# Shaping a nanobody against RecX

The target is the regulatory protein RecX from unclassified Acidobacteriota.

Target sequence: MNEIYGHALKLLSARDYTVAKLREKLEAKFGRVPDEVLDRLIRKRFLDDRRFAENYVDKRKNRGAVALREELLARGVEADLAGEILAGSGWPSLPDAVKAKMNDWNLRAPLQSRDAGRLFRALLRLGYDEDAIREEIERLEQ

Starting nanobody, numbered sequentially along the chain: EVQLVESGGGVVQPGGSLRLSCVASRISSSSNIMAWYRQTPGNQRDWLATIIGRSTTYYADSVKGRFTVSRDNAKNTVYLQMNSLRPEDTALYYCRDSSGDYWGQGTLVTVSS

Structure prediction before any mutation:
């Protein structure tokens, strides 16, 4: 109990974890971990899956909601919590996402066809609507 | 800039159903994440449901199994189907476009005998 709890505090001092991922890490080192250890960490607010998910998304909005959904699930965030957090986070509009990508890739209008194709595919992977992307890209090629 | 208009609210008896609509002035450039919230006087808005893309949906525990979110992109519209309504569902209902952080004006639902 005290040894496992102490190690958990050491891990949490270095980075944040979900309940599921911290349990996994502790079980790898100690075997079965009593629920009381995790319950105590939750009561003390050292573990908070909502906080984890909020912070995770806030720092990574350039990856898009579809990719971040999968990343949150993989890190042990419950599906409905992931949906709530993604909805509550402000996301770039398509024009703003285009502007950010062009800045990151040092692109300027009018776009060459090669760069327009590259930008189209990147925005599609971020989850923006295909027809909206086409309209925006065509404007930038002129 | 996105403008959102909610409609379909009204007065209904407990156990009844309503379908809310949220029409967006611009589709898709901003709307891969749409959500429904509700608010009672003196309280924060409560999250109810999220739709990502065309069909990936999530629900708050308080409405799971009773409410269904859906969308029709041809009409720039998101729906909230509300079944088995209870008096505690009485609230002002808002839709939200999470791209660009836009809200509608709300539509009132009253569940009363």
């Amino acid at each position: 109990m005290n040894e496992i709890y102490g190690h958990a505090l050491k891990l949490l001092s270095a980075r944040d974890y979900t309940v599921a991922k911290l349990r996994e890490k502790l079980e790898a080192k100690f075997g079965r971990v009593p629920d009381e250890v995790l319950d105590r960490l939750i009561r003390k607010r050292f573990l908070d899956d909502r906080r984890f998910a909020e912070n995770y998304v806030d720092k990574r909005k350039n990856r898009g909601a579809v990719a971040l959904r999968e990343e949150l699930l993989a890190r042990g965030v419950e599906a409905d919590l992931a949906g709530e957090i993604l909805a509550g986070s402000g996301w770039p509009s398509l024009p703003d996402a285009v502007k950010a990508k062009m800045n990151d890739w040092n692109l300027r209008a009018p776009l060459q066809s090669r760069d327009a194709g590259r930008l189209f595919r990147a925005l599609l992977r971020l989850g923006y609507d295909e027809d909206a992307i086409r309209e925006e890209i065509e404007r930038l090629e002129q | 800039e996105v403008q959102l208009v909610e409609s379909g609210g009204g007065v209904v008896q407990p156990g009844g159903s309503l379908r809310l609509s949220c029409v967006a002035s611009r589709i898709s450039s901003s709307s891969n994440i749409m959500a429904w919230y509700r608010q009672t006087p003196g309280n924060q808005r409560d999250w109810l449901a999220t739709i990502i893309g065309r069909s990936t949906t999530y629900y708050a525990d308080s409405v799971k199994g009773r409410f269904t979110v859906s969308r029709d992109n041809a009409k720039n519209t998101v729906y909230l189907q509300m079944n088995s309504l209870r008096p505690e569902d009485t609230a002002l209902y808002y839709c939200r476009d999470s791209s660009g952080d836009y809200w509608g004006q709300g539509t009132l639902v009253t569940v009363s005998s």

Every structure here is computed rather than measured, so read each effect on binding as a prediction.

## Step 1

Give me a call on S to Y at position 28, S to N at 29 and S to E at 98: keep, cut, or indifferent?

Prediction: Cut; binding worsens.

In the binder's CDR1, S28 has no stable contact and S29 only grazes target A132. Its CDR3 residue S98 hydrogen-bonds to the backbone of target A87 and pairs backbone to backbone with target W91. The variant cannot be placed reliably. Crowding by glutamate is a plausible cause, but the three mutations are not separated.

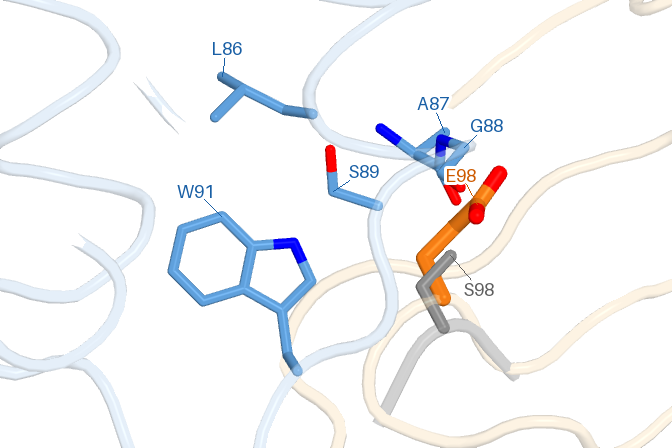
S to E at position 98, overlaid on the earlier pose near target A87 and W91, with the old side chain gray, the new one orange and target residues blue. In every panel, a dashed line is a polar contact in that particular model; the discussion ignores those that don't recur across predictions.

## Step 2

D to Q at position 101: keep or toss, binding-wise?

Prediction: Keep; binding improves greatly.

Neither side chain at this CDR3 position holds a steady contact, yet the pose shifts. In the binder's framework, W47 gains packing against target G83, while D61 gains packing and a backbone hydrogen bond with target D80. Binder I33 loses its packing on target A65 and A87, and binder T50 its hydrogen bond to target G83. Removing a negative charge may act indirectly. This variant becomes the parent sequence.

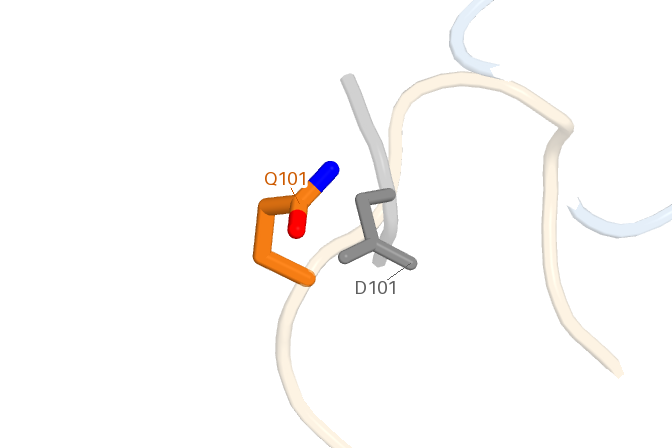
D to Q at position 101, overlaid in the new pose, with no target residue near enough to draw.

## Step 3

Would S to F at position 28, T to V at 56 and Y to F at 59 make a stronger or a weaker candidate?

Prediction: Neither; it seems equivalent.

Binder position 28 stays free of stable contacts. In CDR2, position 56 gives up a faint touch on target V66, and position 59 brushes target D80 with or without its hydroxyl. These peripheral contacts appear to matter little, and the parent sequence stands.

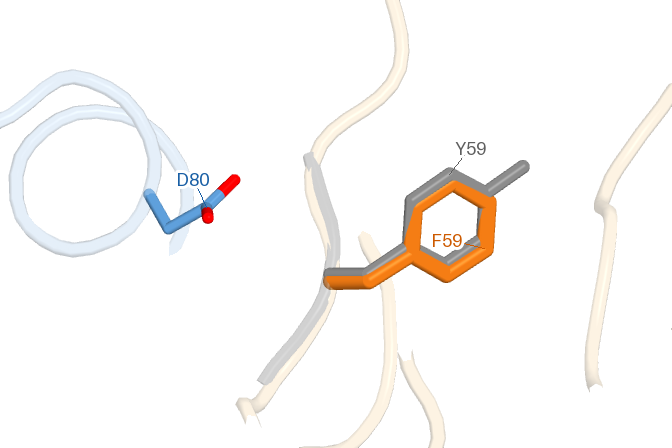
Y to F at position 59, overlaid in the new pose beside target D80.

## Step 4

If we built S to Y at position 29, N to R at 32 and T to I at 50, would that beat the parent sequence?

Prediction: Probably not; they would be even.

In CDR1, position 29 loses its light contacts. Binder N32 rests against target G127 and Y128; the longer arginine also reaches target W91 and hydrogen-bonds to the backbones of K61, R63 and L126. In CDR2, I50 settles against target L86 and A87, where threonine only skimmed G83 and A87. The pose shifts and adds packing elsewhere, but more contacts need not mean a better design. Nothing is carried forward.

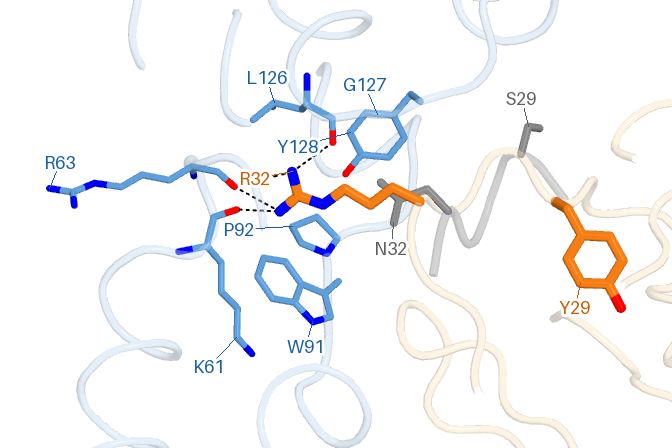
N to R at position 32 and S to Y at 29, with target K61, R63, W91 and L126 to Y128.

## Step 5

Think about S to K at position 99. Is it worth it?

Prediction: Probably not; binding falls sharply.

This CDR3 residue trades a slight touch on target W91 for one on G90. Elsewhere, binder W47 gains packing on target D80, while binder N73 loses its hydrogen bond to target D129. That loss may contribute, though the contacts hardly explain so large a drop.

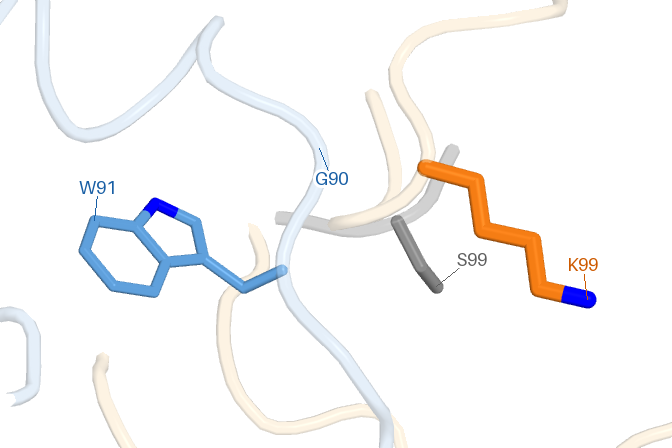
S to K at position 99, with target G90 and W91.

## Step 6

Your call on T to V at position 56, alone: keep, cut, or indifferent?

Prediction: Indifferent; binding is flat.

Valine replaces threonine's hydroxyl with a methyl in much the same shape, and both merely graze target V66. Binder W47 gains packing on target D80 to no evident benefit. The parent sequence is unchanged.

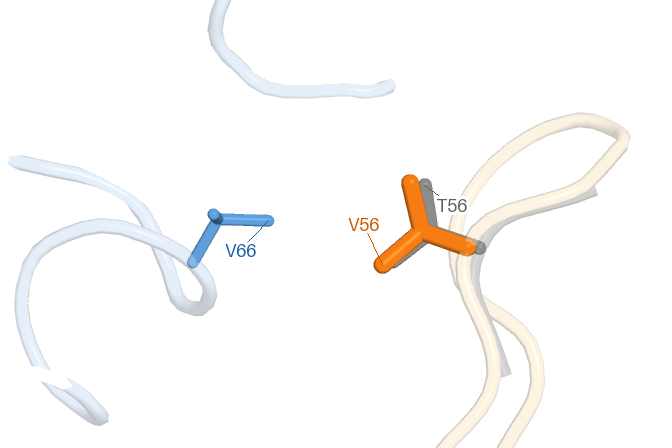
T to V at position 56, beside target V66.

## Step 7

S to L at position 98: do we keep it or toss it?

Prediction: Toss; binding worsens greatly.

Binder S98 lies against target W91, their backbones hydrogen-bonded. With leucine, no dependable pose emerges. Backbone pairing draws the chains close, probably leaving too little room for a larger side chain, which would also fit the glutamate in step 1.

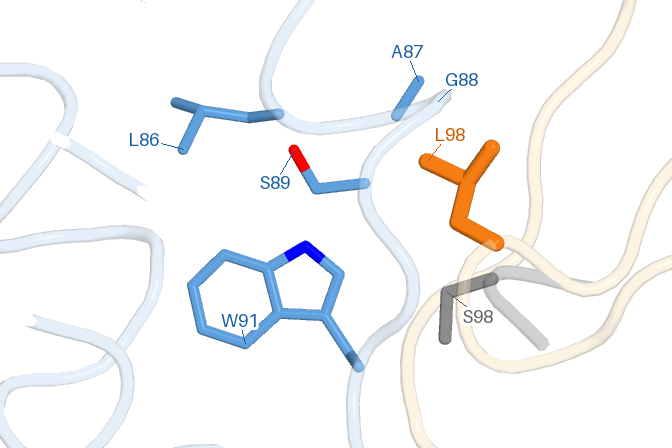
S to L at position 98, overlaid on the earlier pose near target L86 to S89 and W91.

## Step 8

Does I to H at position 52 give a stronger or a weaker candidate?

Prediction: Much weaker, it seems.

In CDR2, I52 lightly touches target A65, V66 and G127. The histidine variant has no convincing placement. A polar, flat ring may suit this nonpolar patch poorly, so even a light contact can constrain the choice of residue.

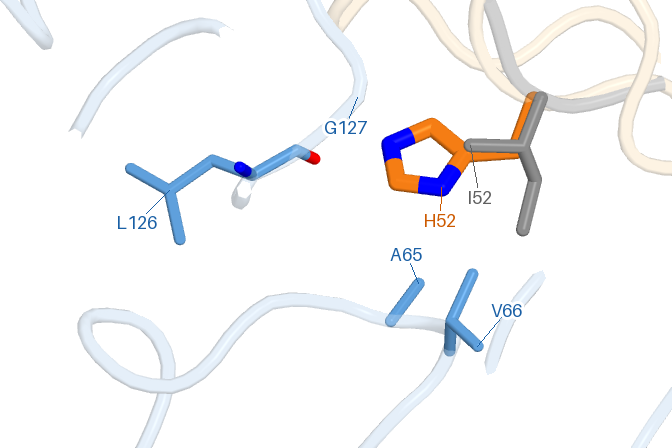
I to H at position 52, overlaid on the earlier pose near target A65, V66, L126 and G127.

## Step 9

Suppose we make S to D at position 30, G to N at 53 and Y to T at 59. Would that beat the parent sequence?

Prediction: Probably not; it would fall far short.

Binder S30 skims target P92 to L94, binder Y59 brushes target D80, and G53 in CDR2 shares a backbone hydrogen bond with target G127. The variant's pose is too uncertain to read. Asparagine might obstruct glycine's close approach, or aspartate might be repelled by the target's acidic stretch around D129; neither is tested alone.

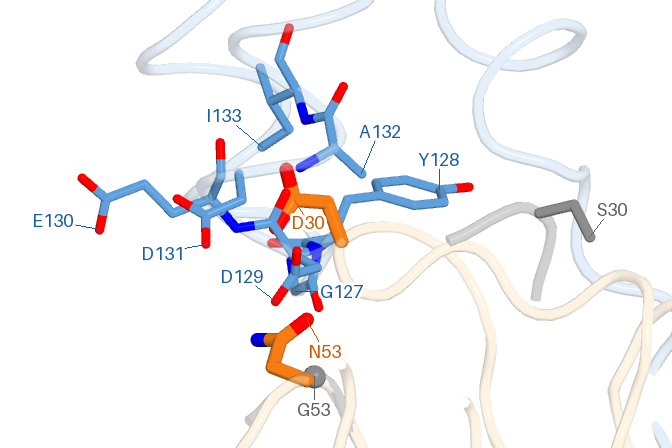
S to D at position 30 and G to N at 53, overlaid on the earlier pose near target G127 to I133.

## Step 10

What is your call on G to V at position 53, R to F at 54 and S to N at 98: keep, cut, or indifferent?

Prediction: Cut; binding worsens greatly.

Binder R54 has no steady partner in the parent sequence, but G53 and S98 pair with the backbones of target G127 and W91, respectively. Both small residues grow, and the variant finds no reliable pose. Crowding at either site could be responsible.

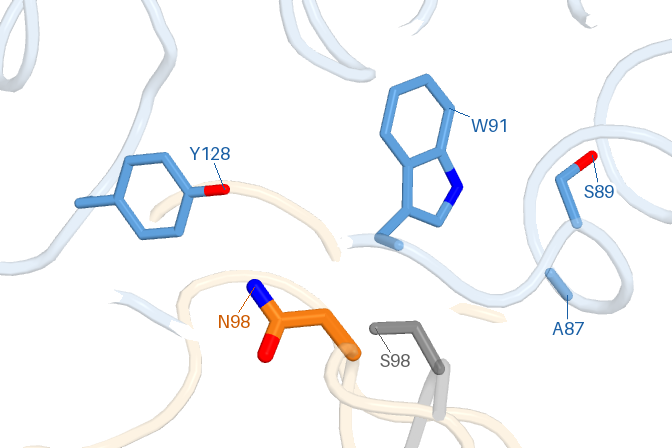
S to N at position 98, with target A87, S89, W91 and Y128.

## Step 11

Y to R at position 58: keep or toss?

Prediction: Toss; binding drops steeply.

The ring of Y58, in CDR2, lies against target R69. Arginine would put one positive charge beside another and remove the aromatic surface, which may be why the variant cannot be positioned with confidence.

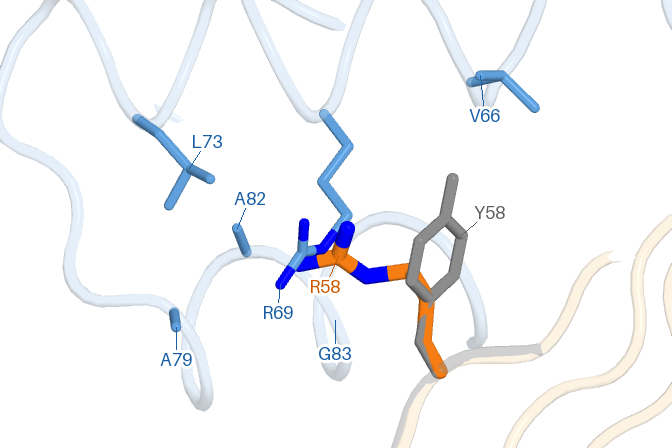
Y to R at position 58, overlaid on the earlier pose near target V66, R69, A79 and G83.

## Step 12

Would Y to F at position 58 be a stronger or a weaker candidate?

Prediction: Far weaker, it seems.

Phenylalanine retains the ring that meets target R69, yet the pose again becomes uncertain. Both replacements lack tyrosine's hydroxyl, suggesting that it matters. Binder Y58 hydrogen-bonds to target R69 in the starting design, but the parent sequence shows only packing, so this explanation is tentative.

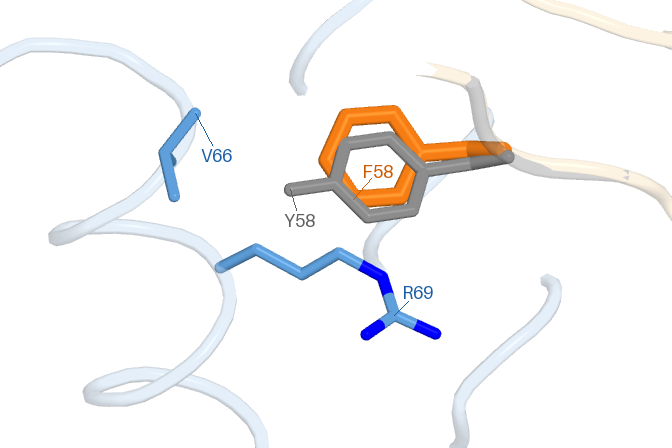
Y to F at position 58, overlaid on the earlier pose near target V66 and R69.

## Step 13

Assuming we built I to L at position 33, T to V at 56 and S to K at 99, would it beat the parent sequence?

Prediction: Most likely, yes.

In CDR1, I33 leans on target W91, whereas leucine spreads light touches across target A65, L86, A87 and W91. Binder K99 now rests against target S93, where serine grazed W91. Binder position 56 still skims target V66, and binder I52 gains packing there.

Alone, the valine is neutral and the lysine very harmful, so leucine's different branching may change how the lysine is accommodated. Leucine is not tested alone, however. All three mutations enter the parent sequence.

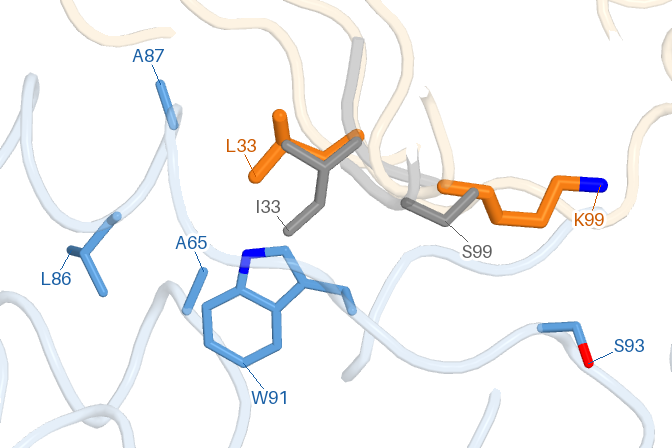
I to L at position 33 and S to K at 99, with target A65, L86, A87, W91 and S93.

## Step 14

Consider L to H at position 33. Worth it?

Prediction: Probably not; expect a large fall in binding.

In place of leucine's light touches, histidine presses against target A87 and W91 and hydrogen-bonds to the backbones of L86, A87 and G88. Those added contacts do not explain the loss. Perhaps stripping water from a polar ring costs more than the new bonds repay.

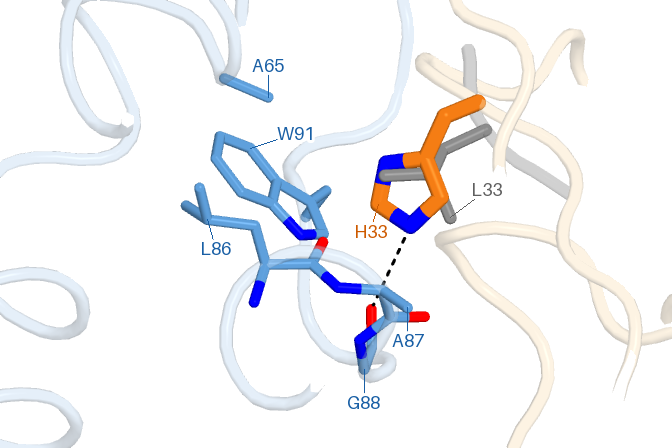
L to H at position 33, with target A65, L86 to G88 and W91.

## Step 15

Give me a call on S to F at position 29, L to I at 33 and V to T at 56: keep, cut, or indifferent?

Prediction: Cut; binding worsens.

Binder position 29 keeps a faint contact with target D129 but loses A132. Binder I33 returns to target W91, position 56 still grazes target V66, and binder W47 loses its packing on target A87. This fits a preference for L33 alongside K99, although the phenylalanine could also contribute.

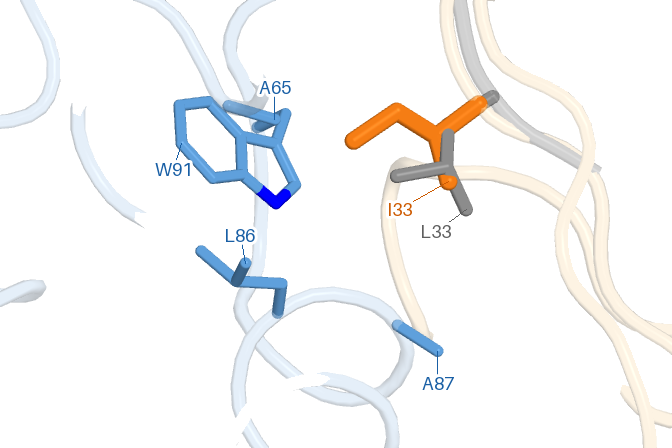
L to I at position 33, with target A65, L86, A87 and W91.

## Step 16

S to F at position 28, by itself: keep or toss?

Prediction: Keep; binding improves.

Neither residue makes a lasting contact with the target, so the contacts offer no explanation. An effect on the shape of CDR1 is possible. The same mutation brings no gain in step 3, with different companions and an earlier background. F28 joins the parent sequence.

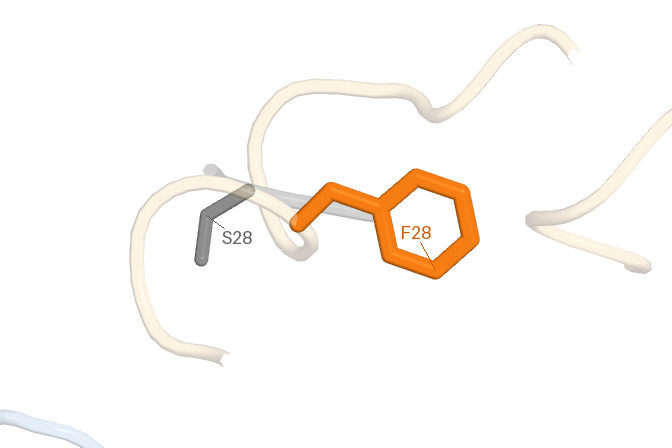
S to F at position 28, with no target residue close enough to show.

## Step 17

Is A to Y at position 35 a stronger or a weaker candidate?

Prediction: Much weaker, it seems.

A35, at the end of CDR1, just reaches target A87. With tyrosine, no trustworthy pose appears, probably because its large ring cannot fit where a methyl sits.

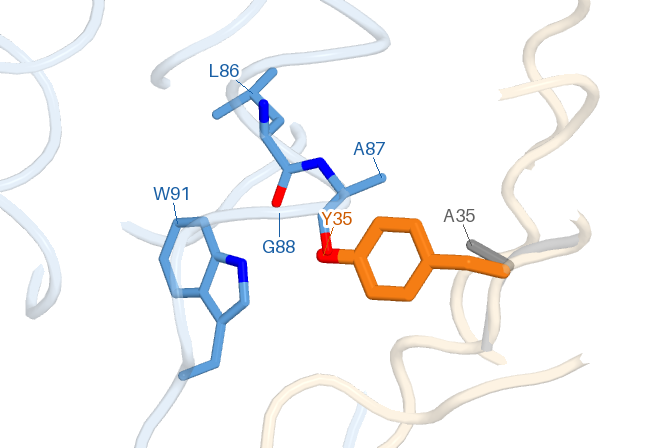
A to Y at position 35, overlaid on the earlier pose near target L86 to G88 and W91.

## What does RecX want from a binder?

The best design overall comes from step 16: EVQLVESGGGVVQPGGSLRLSCVASRIFSSSNLMAWYRQTPGNQRDWLATIIGRSVTYYADSVKGRFTVSRDNAKNTVYLQMNSLRPEDTALYYCRDSKGQYWGQGTLVTVSS

It carries S to F at position 28, I to L at 33, T to V at 56, S to K at 99 and D to Q at 101. It is predicted to bind far better than the start, with a confidently modelled interface.

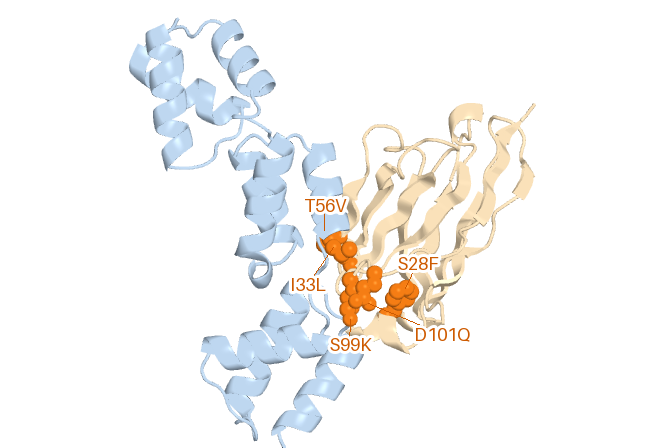
The final complex, with the target pale blue, the binder pale orange and side chains that differ from the start as orange spheres.

The predictions favor close backbone contact supported by packing. In the final model, binder S98 and S30 pair with the backbones of target W91 and L94, binder N32 bonds to the backbone of target L126, and binder N32, L33 and S98 gather around target W91. Along the target's helices, binder W47 covers G83, E84 and A87, binder I52 meets A65 and V66, and binder Y58 meets R69. Binder R54 forms a salt bridge with target E130, and the backbone of binder D61 bonds to target D80 despite their like charges.

For side chains, the predictions favor serine at 98, tyrosine at 58, aliphatic residues at 33 and 52, and small residues at 35 and probably 53. They also favor Q101 and F28 away from direct contact, and K99 only in company with L33 and V56. They argue against bulk at 35 or 98, histidine at 33 or 52, and choosing a mutation simply because it adds contacts.